Biochemist: The target is nucleoside 2-deoxyribosyltransferase, and the binder is a nanobody, numbered sequentially rather than by an antibody scheme.

Target: MKIYFSHPTFTFRTDTEEFCIKMIREKFNDIEKIFNPLKYGLKHDVRSFIHESDAVVGMAISEKFTFLVQNEMKEGKKWGADLYTIRVQNKEKIGEIEEGMPKEIQKLSKEESDKFTNELMKKNRESFWSLLLGKHGSRF

Starting nanobody: QVQLQESGGGLVQAGGSLRLSCVASGRISRYNLMVWFRQAPGKERKFVAAIFVGSTYYAESVKGRFTISRDNAKNTVHLQMNSLKPEDTAVYYCHSLSFSTGAQYWGKGTQVTVSS

Modelled complex:
Amino acid sequence: MKIYFSHPTFTFRTDTEEFCIKMIREKFNDIEKIFNPLKYGLKHDVRSFIHESDAVVGMAISEKFTFLVQNEMKEGKKWGADLYTIRVQNKEKIGEIEEGMPKEIQKLSKEESDKFTNELMKKNRESFWSLLLGKHGSRF
Amino acid sequence: QVQLQESGGGLVQAGGSLRLSCVASGRISRYNLMVWFRQAPGKERKFVAAIFVGSTYYAESVKGRFTISRDNAKNTVHLQMNSLKPEDTAVYYCHSLSFSTGAQYWGKGTQVTVSS
């Protein structure tokens, strides 16, 4: 079973990312591969990985899907993947893996996602530098 | 499709100043991360400075000497480089990242040469 983990770039190299990967490994049987966009850096078009995945697990943050995550989940569904959602409020409040894209989770526009990302990055400078410097961020 | 173009490089004496500019051919969101990297001959590309919506970060080697700034109306990012040292000699690259879409753009670079 191949799984694509769709999560916002500001969550790369965070405790939240690591915990979600652990949850994915515990939830699904016979995992051949988890495609984590972190491993491909900021330089790659990940559509081919999404297209070969049997499932896409998307991270919703504060009851919102960012524009990036929702588009990756829609791409996966279009190519026959089953969808799942992890709801994250913060590193200490992470929900169980749910089937589908819950209807009550807000789908942000590109502009709303930009503003939402800005507010989170202001609150979490360490995750910002983790992305740039390849260091582990402990805040998110 | 957006293209980034750096300018303002050149030859300068140690202790001198240069101002680099990076201009985008299309509209770049004010929420894009803008980054300067540099690459000295035979070395890997290294982080210099970044700006994200008014927040700035600098590599330790350039803190207090370099200032990144952004003019969203002109689609331009600047790098003011003061107190230049020979070790600042490199090709300087502009980079843009959209967190909301994952889109990335690189400039072709501008040469900075600092002579003793």
């Amino acid at each position: 079973m191949k799984i694509y983990f769709s999560h916002p770039t500001f969550t790369f190299r965070t405790d939240t990312e690591e915990f979600c990967i652990k949850m994915i490994r515990e939830k699904f049987n016979d995992i051949e591969k988890i495609f984590n966009p972190l491993k491909y850096g900021l330089k790659h078009d990940v559509r081919s990985f999404i297209h070969e995945s049997d499932a896409v697990v998307g991270m919703a943050i504060s009851e919102k899907f960012t524009f990036l995550v929702q588009n990756e989940m829609k791409e996966g569904k279009k190519w026959g993947a089953d969808l799942y959602t992890i709801r994250v409020q913060n590193k200490e409040k992470i929900g169980e893996i749910e089937e589908g894209m819950p209807k009550e989770i807000q789908k942000l526009s590109k502009e709303e996602s930009d503003k939402f990302t800005n507010e989170l990055m202001k609150k979490n400078r360490e995750s910002f530098w983790s992305l740039l410097l390849g260091k582990h961020g402990s805040r998110f | 499709q957006v293209q980034l173009q750096e300018s303002g490089g050149g030859l300068v004496q140690a202790g001198g100043s240069l101002r680099l500019s990076c201009v985008a051919s299309g509209r770049i969101s004010r929420y894009n991360l803008m980054v300067w990297f540099r690459q000295a001959p035979g070395k890997e590309r290294k982080f210099v400075a970044a700006i994200f919506v008014g927040s700035t970060y600098y590599a330790e080697s350039v803190k207090g000497r370099f200032t990144i700034s952004r003019d969203n109306a002109k689609n331009t990012v600047h790098l003011q480089m003061n107190s230049l040292k020979p070790e600042d000699t490199a090709v300087y690259y502009c980079h843009s990242l959209s967190f909301s879409t994952g889109a990335q753009y690189w400039g072709k670079g501008t040469q900075v040469t600092v002579s003793s």

How does it sit?

Structural biologist: All the structures and binding changes here are computed, with none measured in the lab. The nanobody lies against a largely helical surface. Its CDR1 residue Y31 rests on target D114, K115 and N118, while F52 in CDR2 covers target T117, N118 and M121. Framework F47 and CDR2's Y57 meet target W129. From CDR3, F99 reaches target T9, T117 and L131, and T101 touches target F67 and K110.

Biochemist: If the binder carried F52L, would its binding get stronger?

Structural biologist: No, predicted binding stays about the same. Leucine keeps the contact with target M121 but gives up T117 and N118. A smaller hydrophobic side chain apparently suffices here. The starting design remains the parent sequence.

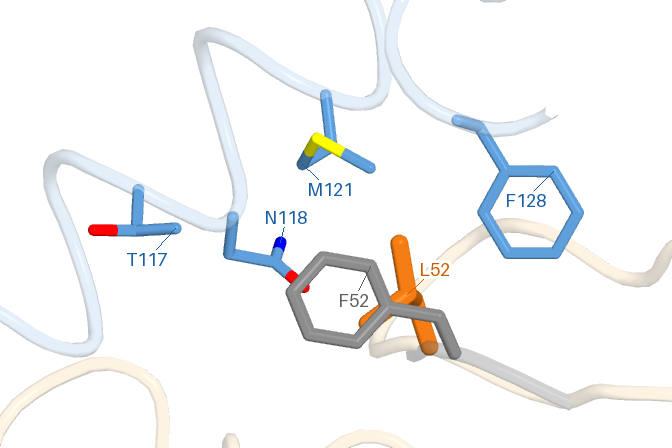
F52L beside target T117, N118, M121 and F128, with the old side chain gray, the new one orange and target residues blue. Each close-up shows one of several predicted models, with close polar atoms joined by dashes; the description keeps to bonds found in a majority of the models.

Biochemist: Could S100A, in CDR3, give the binder a tighter hold?

Structural biologist: Yes, the modelled hold is tighter. Serine hydrogen-bonds to target D114. Alanine gives that up, settles against target K110 and retains the backbone-to-backbone hydrogen bond with target L68. Perhaps a methyl group beside lysine's hydrocarbon stem is worth more than a hydroxyl that must shed water to bond. S100A joins the parent sequence.

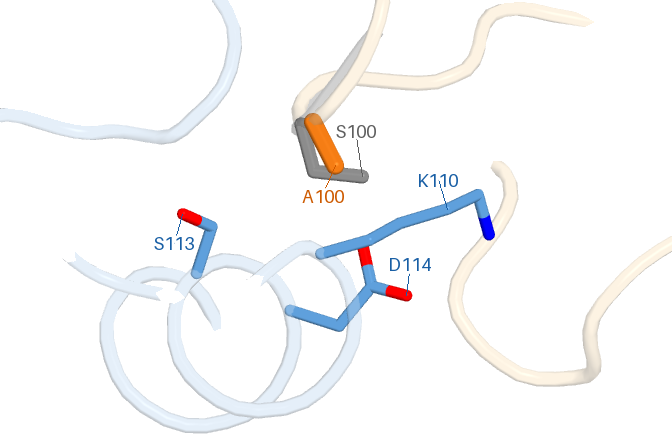
S100A near target K110, S113 and D114.

Biochemist: How does Y57M alter the way the binder recognises the target?

Structural biologist: Predicted recognition is essentially unchanged. Tyrosine lies against target R125 and W129, whereas methionine lies against W129 and L133. Binder S55 also gains contact with target M121 and a hydrogen bond to W129. This looks like an even trade, and the parent sequence keeps tyrosine.

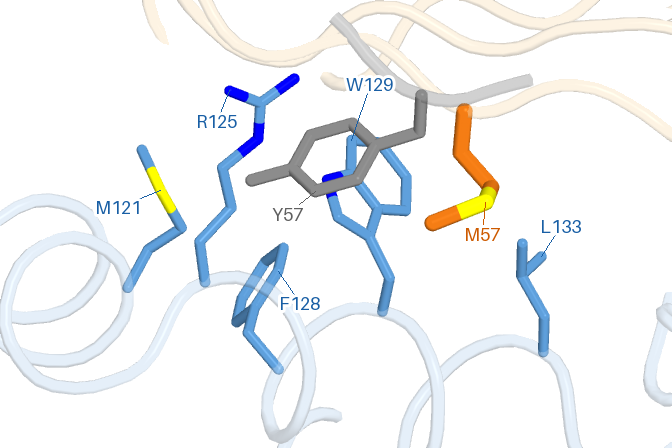
Y57M among target M121, R125, W129 and L133.

Biochemist: Would binding strengthen with F99I in CDR3?

Structural biologist: No, it is predicted to weaken sharply, and the variant has no reliable placement on the target. In the parent sequence, F99 nestles among target T9, T117, F128 and L132. Isoleucine is hydrophobic too, but shorter and branched near the backbone, so it probably cannot fill the ring's space. F99 stays.

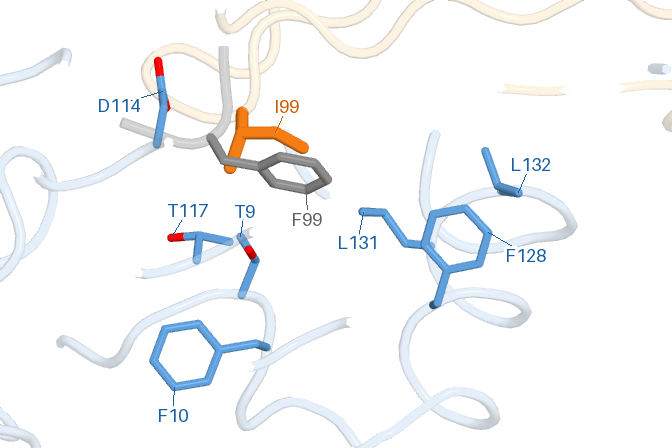
F99I with target T9, F10, T117, F128 and L132.

Biochemist: Could S29Q, in CDR1, tighten the hold?

Structural biologist: No, the expected hold is far looser, with the binding position left uncertain. Serine only grazes target D114, so its contacts hardly explain this. Glutamine might crowd the interface or disturb the loop. The parent sequence retains serine.

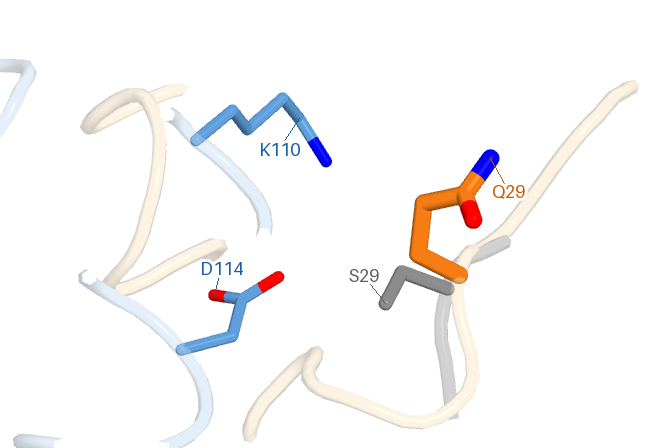
S29Q laid onto the earlier design's pose, near target K110 and D114.

Biochemist: What does F52N do to recognition?

Structural biologist: Predicted recognition worsens greatly. Asparagine hydrogen-bonds to target N118, but the ring's packing against T117, N118 and M121 disappears. Binder V53 also loses target N118, F99 loses target T9, and the T56 backbone loses its hydrogen bond to target R125. Since similarly sized leucine is tolerated, I infer that position 52 needs hydrophobic cover over M121. Phenylalanine stays.

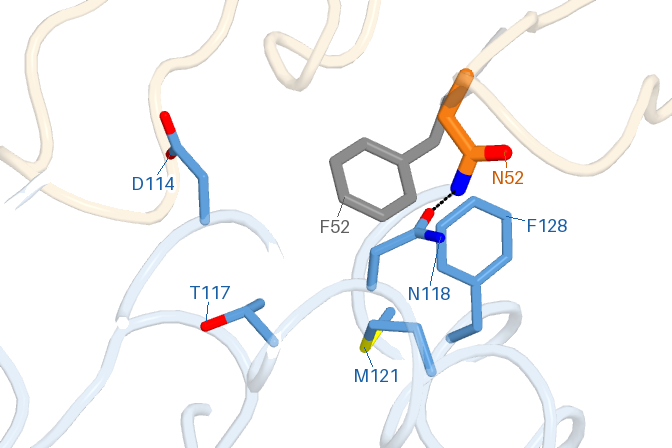
F52N facing target T117, N118 and M121.

Biochemist: If the binder carried Y57R, would it bind more strongly?

Structural biologist: No, computed binding is about level. Arginine forms a salt bridge with target E126 and lies along W129 and L133, giving up tyrosine's contact with R125. Binder S55 gains target M121 and W129, and binder L33 reaches target F140, but T56 loses its backbone hydrogen bond. The salt bridge may only repay the cost of stripping water from the charges. The parent sequence is unchanged.

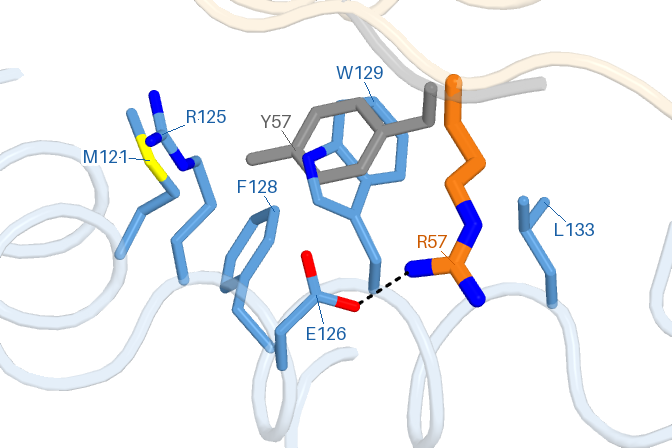
Y57R alongside target R125, E126, W129 and L133.

Biochemist: Could Y58T, next door in CDR2, give a tighter hold?

Structural biologist: No, the modelled hold stays similar. Tyrosine just brushes target W129, and threonine makes no lasting contact. Binder L33, S55 and T56 shift their contacts as they do with Y57R. Position 58 seems peripheral, and the replacement is not carried forward.

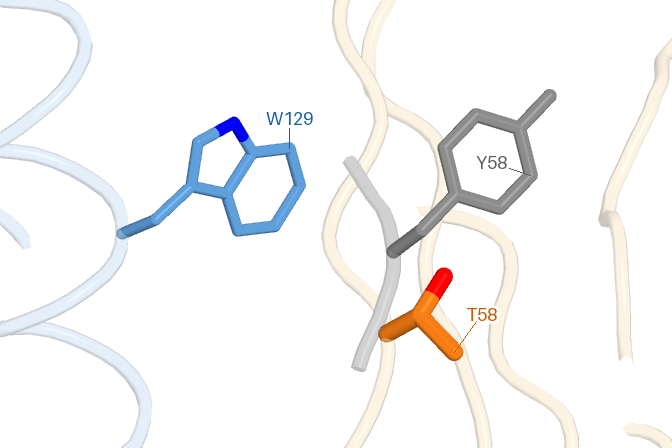
Y58T near target W129.

Biochemist: How does Y31E, in CDR1, affect recognition?

Structural biologist: Predicted recognition becomes much worse, and no convincing complex emerges. Tyrosine spreads across target D114, K115 and N118. Glutamate could in principle pair with the lysine, but it removes a broad ring and brings negative charge close to D114. Either could be responsible. Y31 stays.

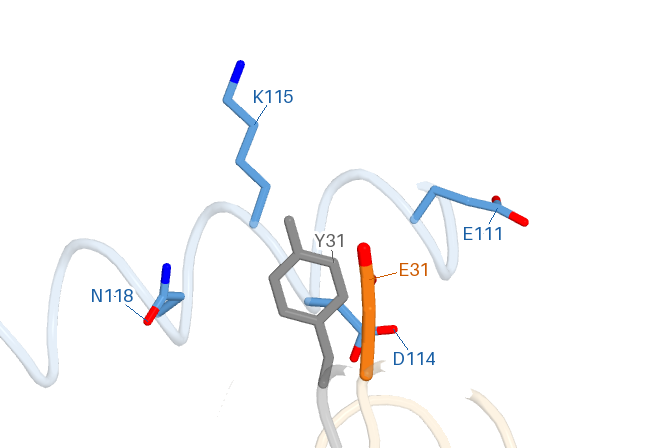
Y31E by target E111, D114, K115 and N118.

Biochemist: Would V53S, in CDR2, make binding stronger?

Structural biologist: No, binding is expected to be far weaker, without a dependable docked arrangement. Valine rests against target N118. Although that partner is polar, the contact is one of packing, which the smaller, polar serine probably cannot maintain. The parent sequence keeps valine.

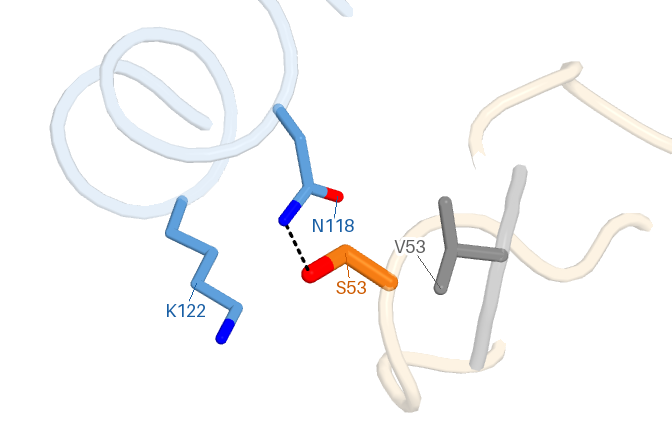
V53S next to target N118 and K122.

Biochemist: Could L33G, in CDR1, give the binder a firmer grip?

Structural biologist: No, the predicted grip is much looser, and the binder's placement becomes doubtful. Leucine makes only slight contact with target L132, too little to explain such a drop. Its bulk may support neighbouring binder residues, and glycine could also loosen the backbone. L33 is retained.

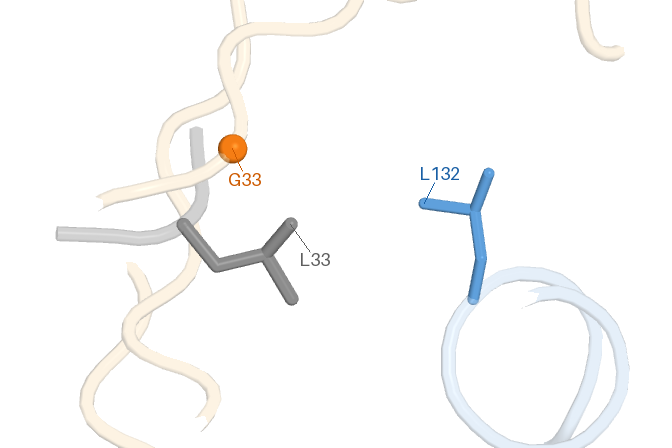
L33G near target L132.

Biochemist: How does G54D, in CDR2, change recognition?

Structural biologist: Predicted recognition improves, though neither glycine nor aspartate consistently touches the target. Binder S55 gains packing against target M121 and a hydrogen bond to W129, but those also appear in variants that bring no benefit, so the contacts leave the improvement unexplained. Aspartate might steady the loop's turn. The parent sequence now carries S100A+G54D.

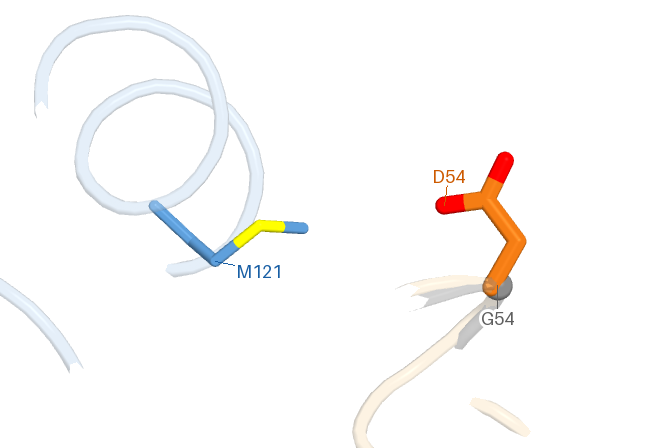
G54D with target M121.

Biochemist: If the binder carried L33R, would binding get stronger?

Structural biologist: No, computed binding is far weaker, and the model cannot place the binder with confidence. In the current parent sequence, leucine sits against target W129 and L132, a greasy setting for a charged side chain. Together with the glycine result, this suggests that position 33 needs nonpolar bulk. Leucine stays.

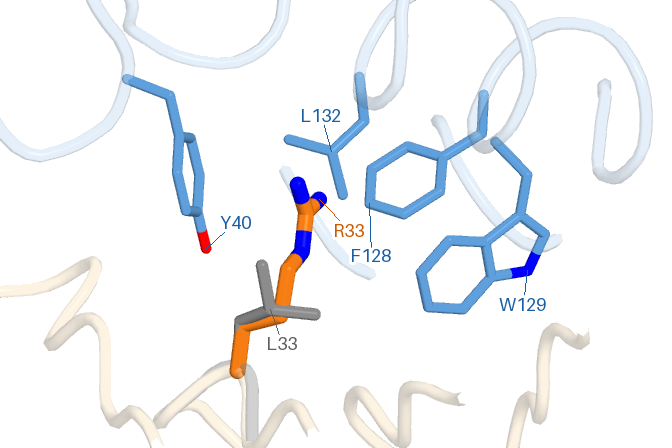
L33R laid onto the earlier design's pose, near target F128, W129 and L132.

Biochemist: Could Y57F give a tighter hold?

Structural biologist: Yes, the predicted hold is tighter. Tyrosine now contacts target W129 and L133, while phenylalanine fits among M121, R125, W129 and L132. The gain comes even though binder A50 and F52 lose contact with target W129 and binder S55 loses a hydrogen bond to target R125. Removing the hydroxyl plausibly lets the ring settle further into this hydrophobic patch. Methionine and arginine also reach W129 without benefit, so the ring's fit may matter, though those variants lack G54D. Y57F enters the parent sequence.

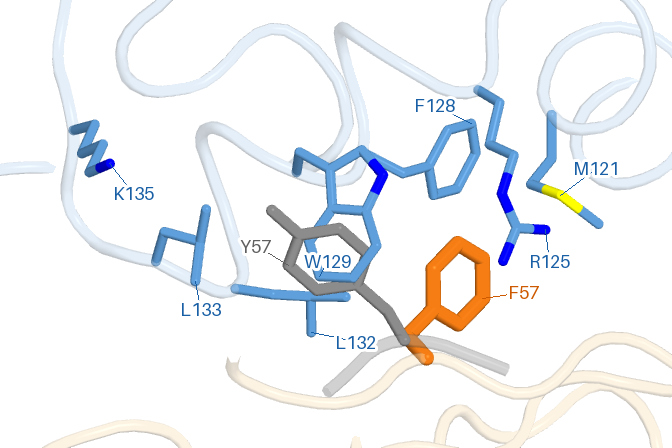
Y57F among target M121, R125, W129, L132 and L133.

Biochemist: How does S55N, in CDR2, alter recognition?

Structural biologist: Modelled recognition is about the same. Serine and asparagine both lean on target M121, and a new contact between binder V35 and target L132 brings no clear advantage. Either small polar residue seems acceptable, and serine stays.

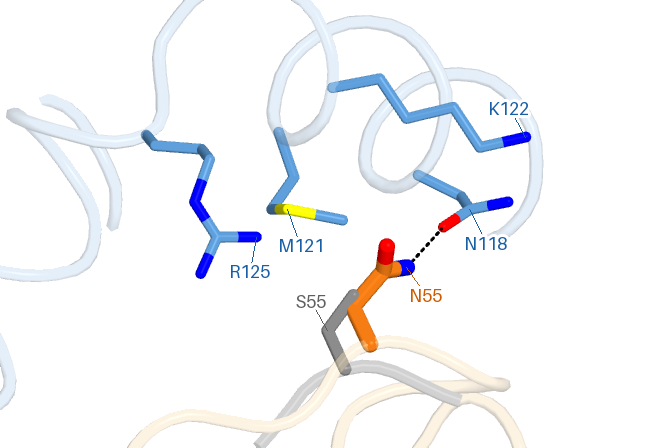
S55N beside target N118, M121, K122 and R125.

Biochemist: Which design comes out best overall?

Structural biologist: The one carrying G54D+Y57F+S100A. It is predicted to bind far better than the starting nanobody, with a confidently modelled interface.

Final nanobody: QVQLQESGGGLVQAGGSLRLSCVASGRISRYNLMVWFRQAPGKERKFVAAIFVDSTFYAESVKGRFTISRDNAKNTVHLQMNSLKPEDTAVYYCHSLSFATGAQYWGKGTQVTVSS

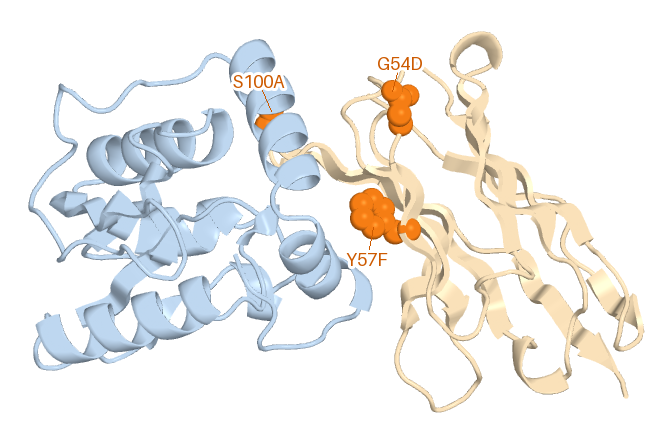
The whole final complex, with the target pale blue, the binder pale orange and side chains that differ from the start as orange spheres.

Biochemist: What does this target want from a binder?

Structural biologist: The predictions favor close, largely hydrophobic packing along its helical face. Aromatic binder residues carry much of the interface: Y31 over target D114, K115 and N118; F99 among target T9, F10, T117, F128 and L131; and F57 against target M121, R125, W129 and L132. Framework F47 also covers target W129, L132 and L133, although no variant probes it.

Binder position 52 suits phenylalanine or leucine over target M121, and positions 33 and 53 favor their nonpolar leucine and valine. Alanine is preferred at 100, where the backbone bonds to target L68, and aspartate at 54, for unclear reasons. Positions 55 and 58 tolerate the replacements tried.

The predictions argue against isoleucine at 99, glutamine at 29, glutamate at 31, glycine or arginine at 33, and small polar residues at 52 or 53. Above all, they discourage giving up hydrophobic packing for a hydrogen bond, and a new salt bridge is no guarantee of a gain.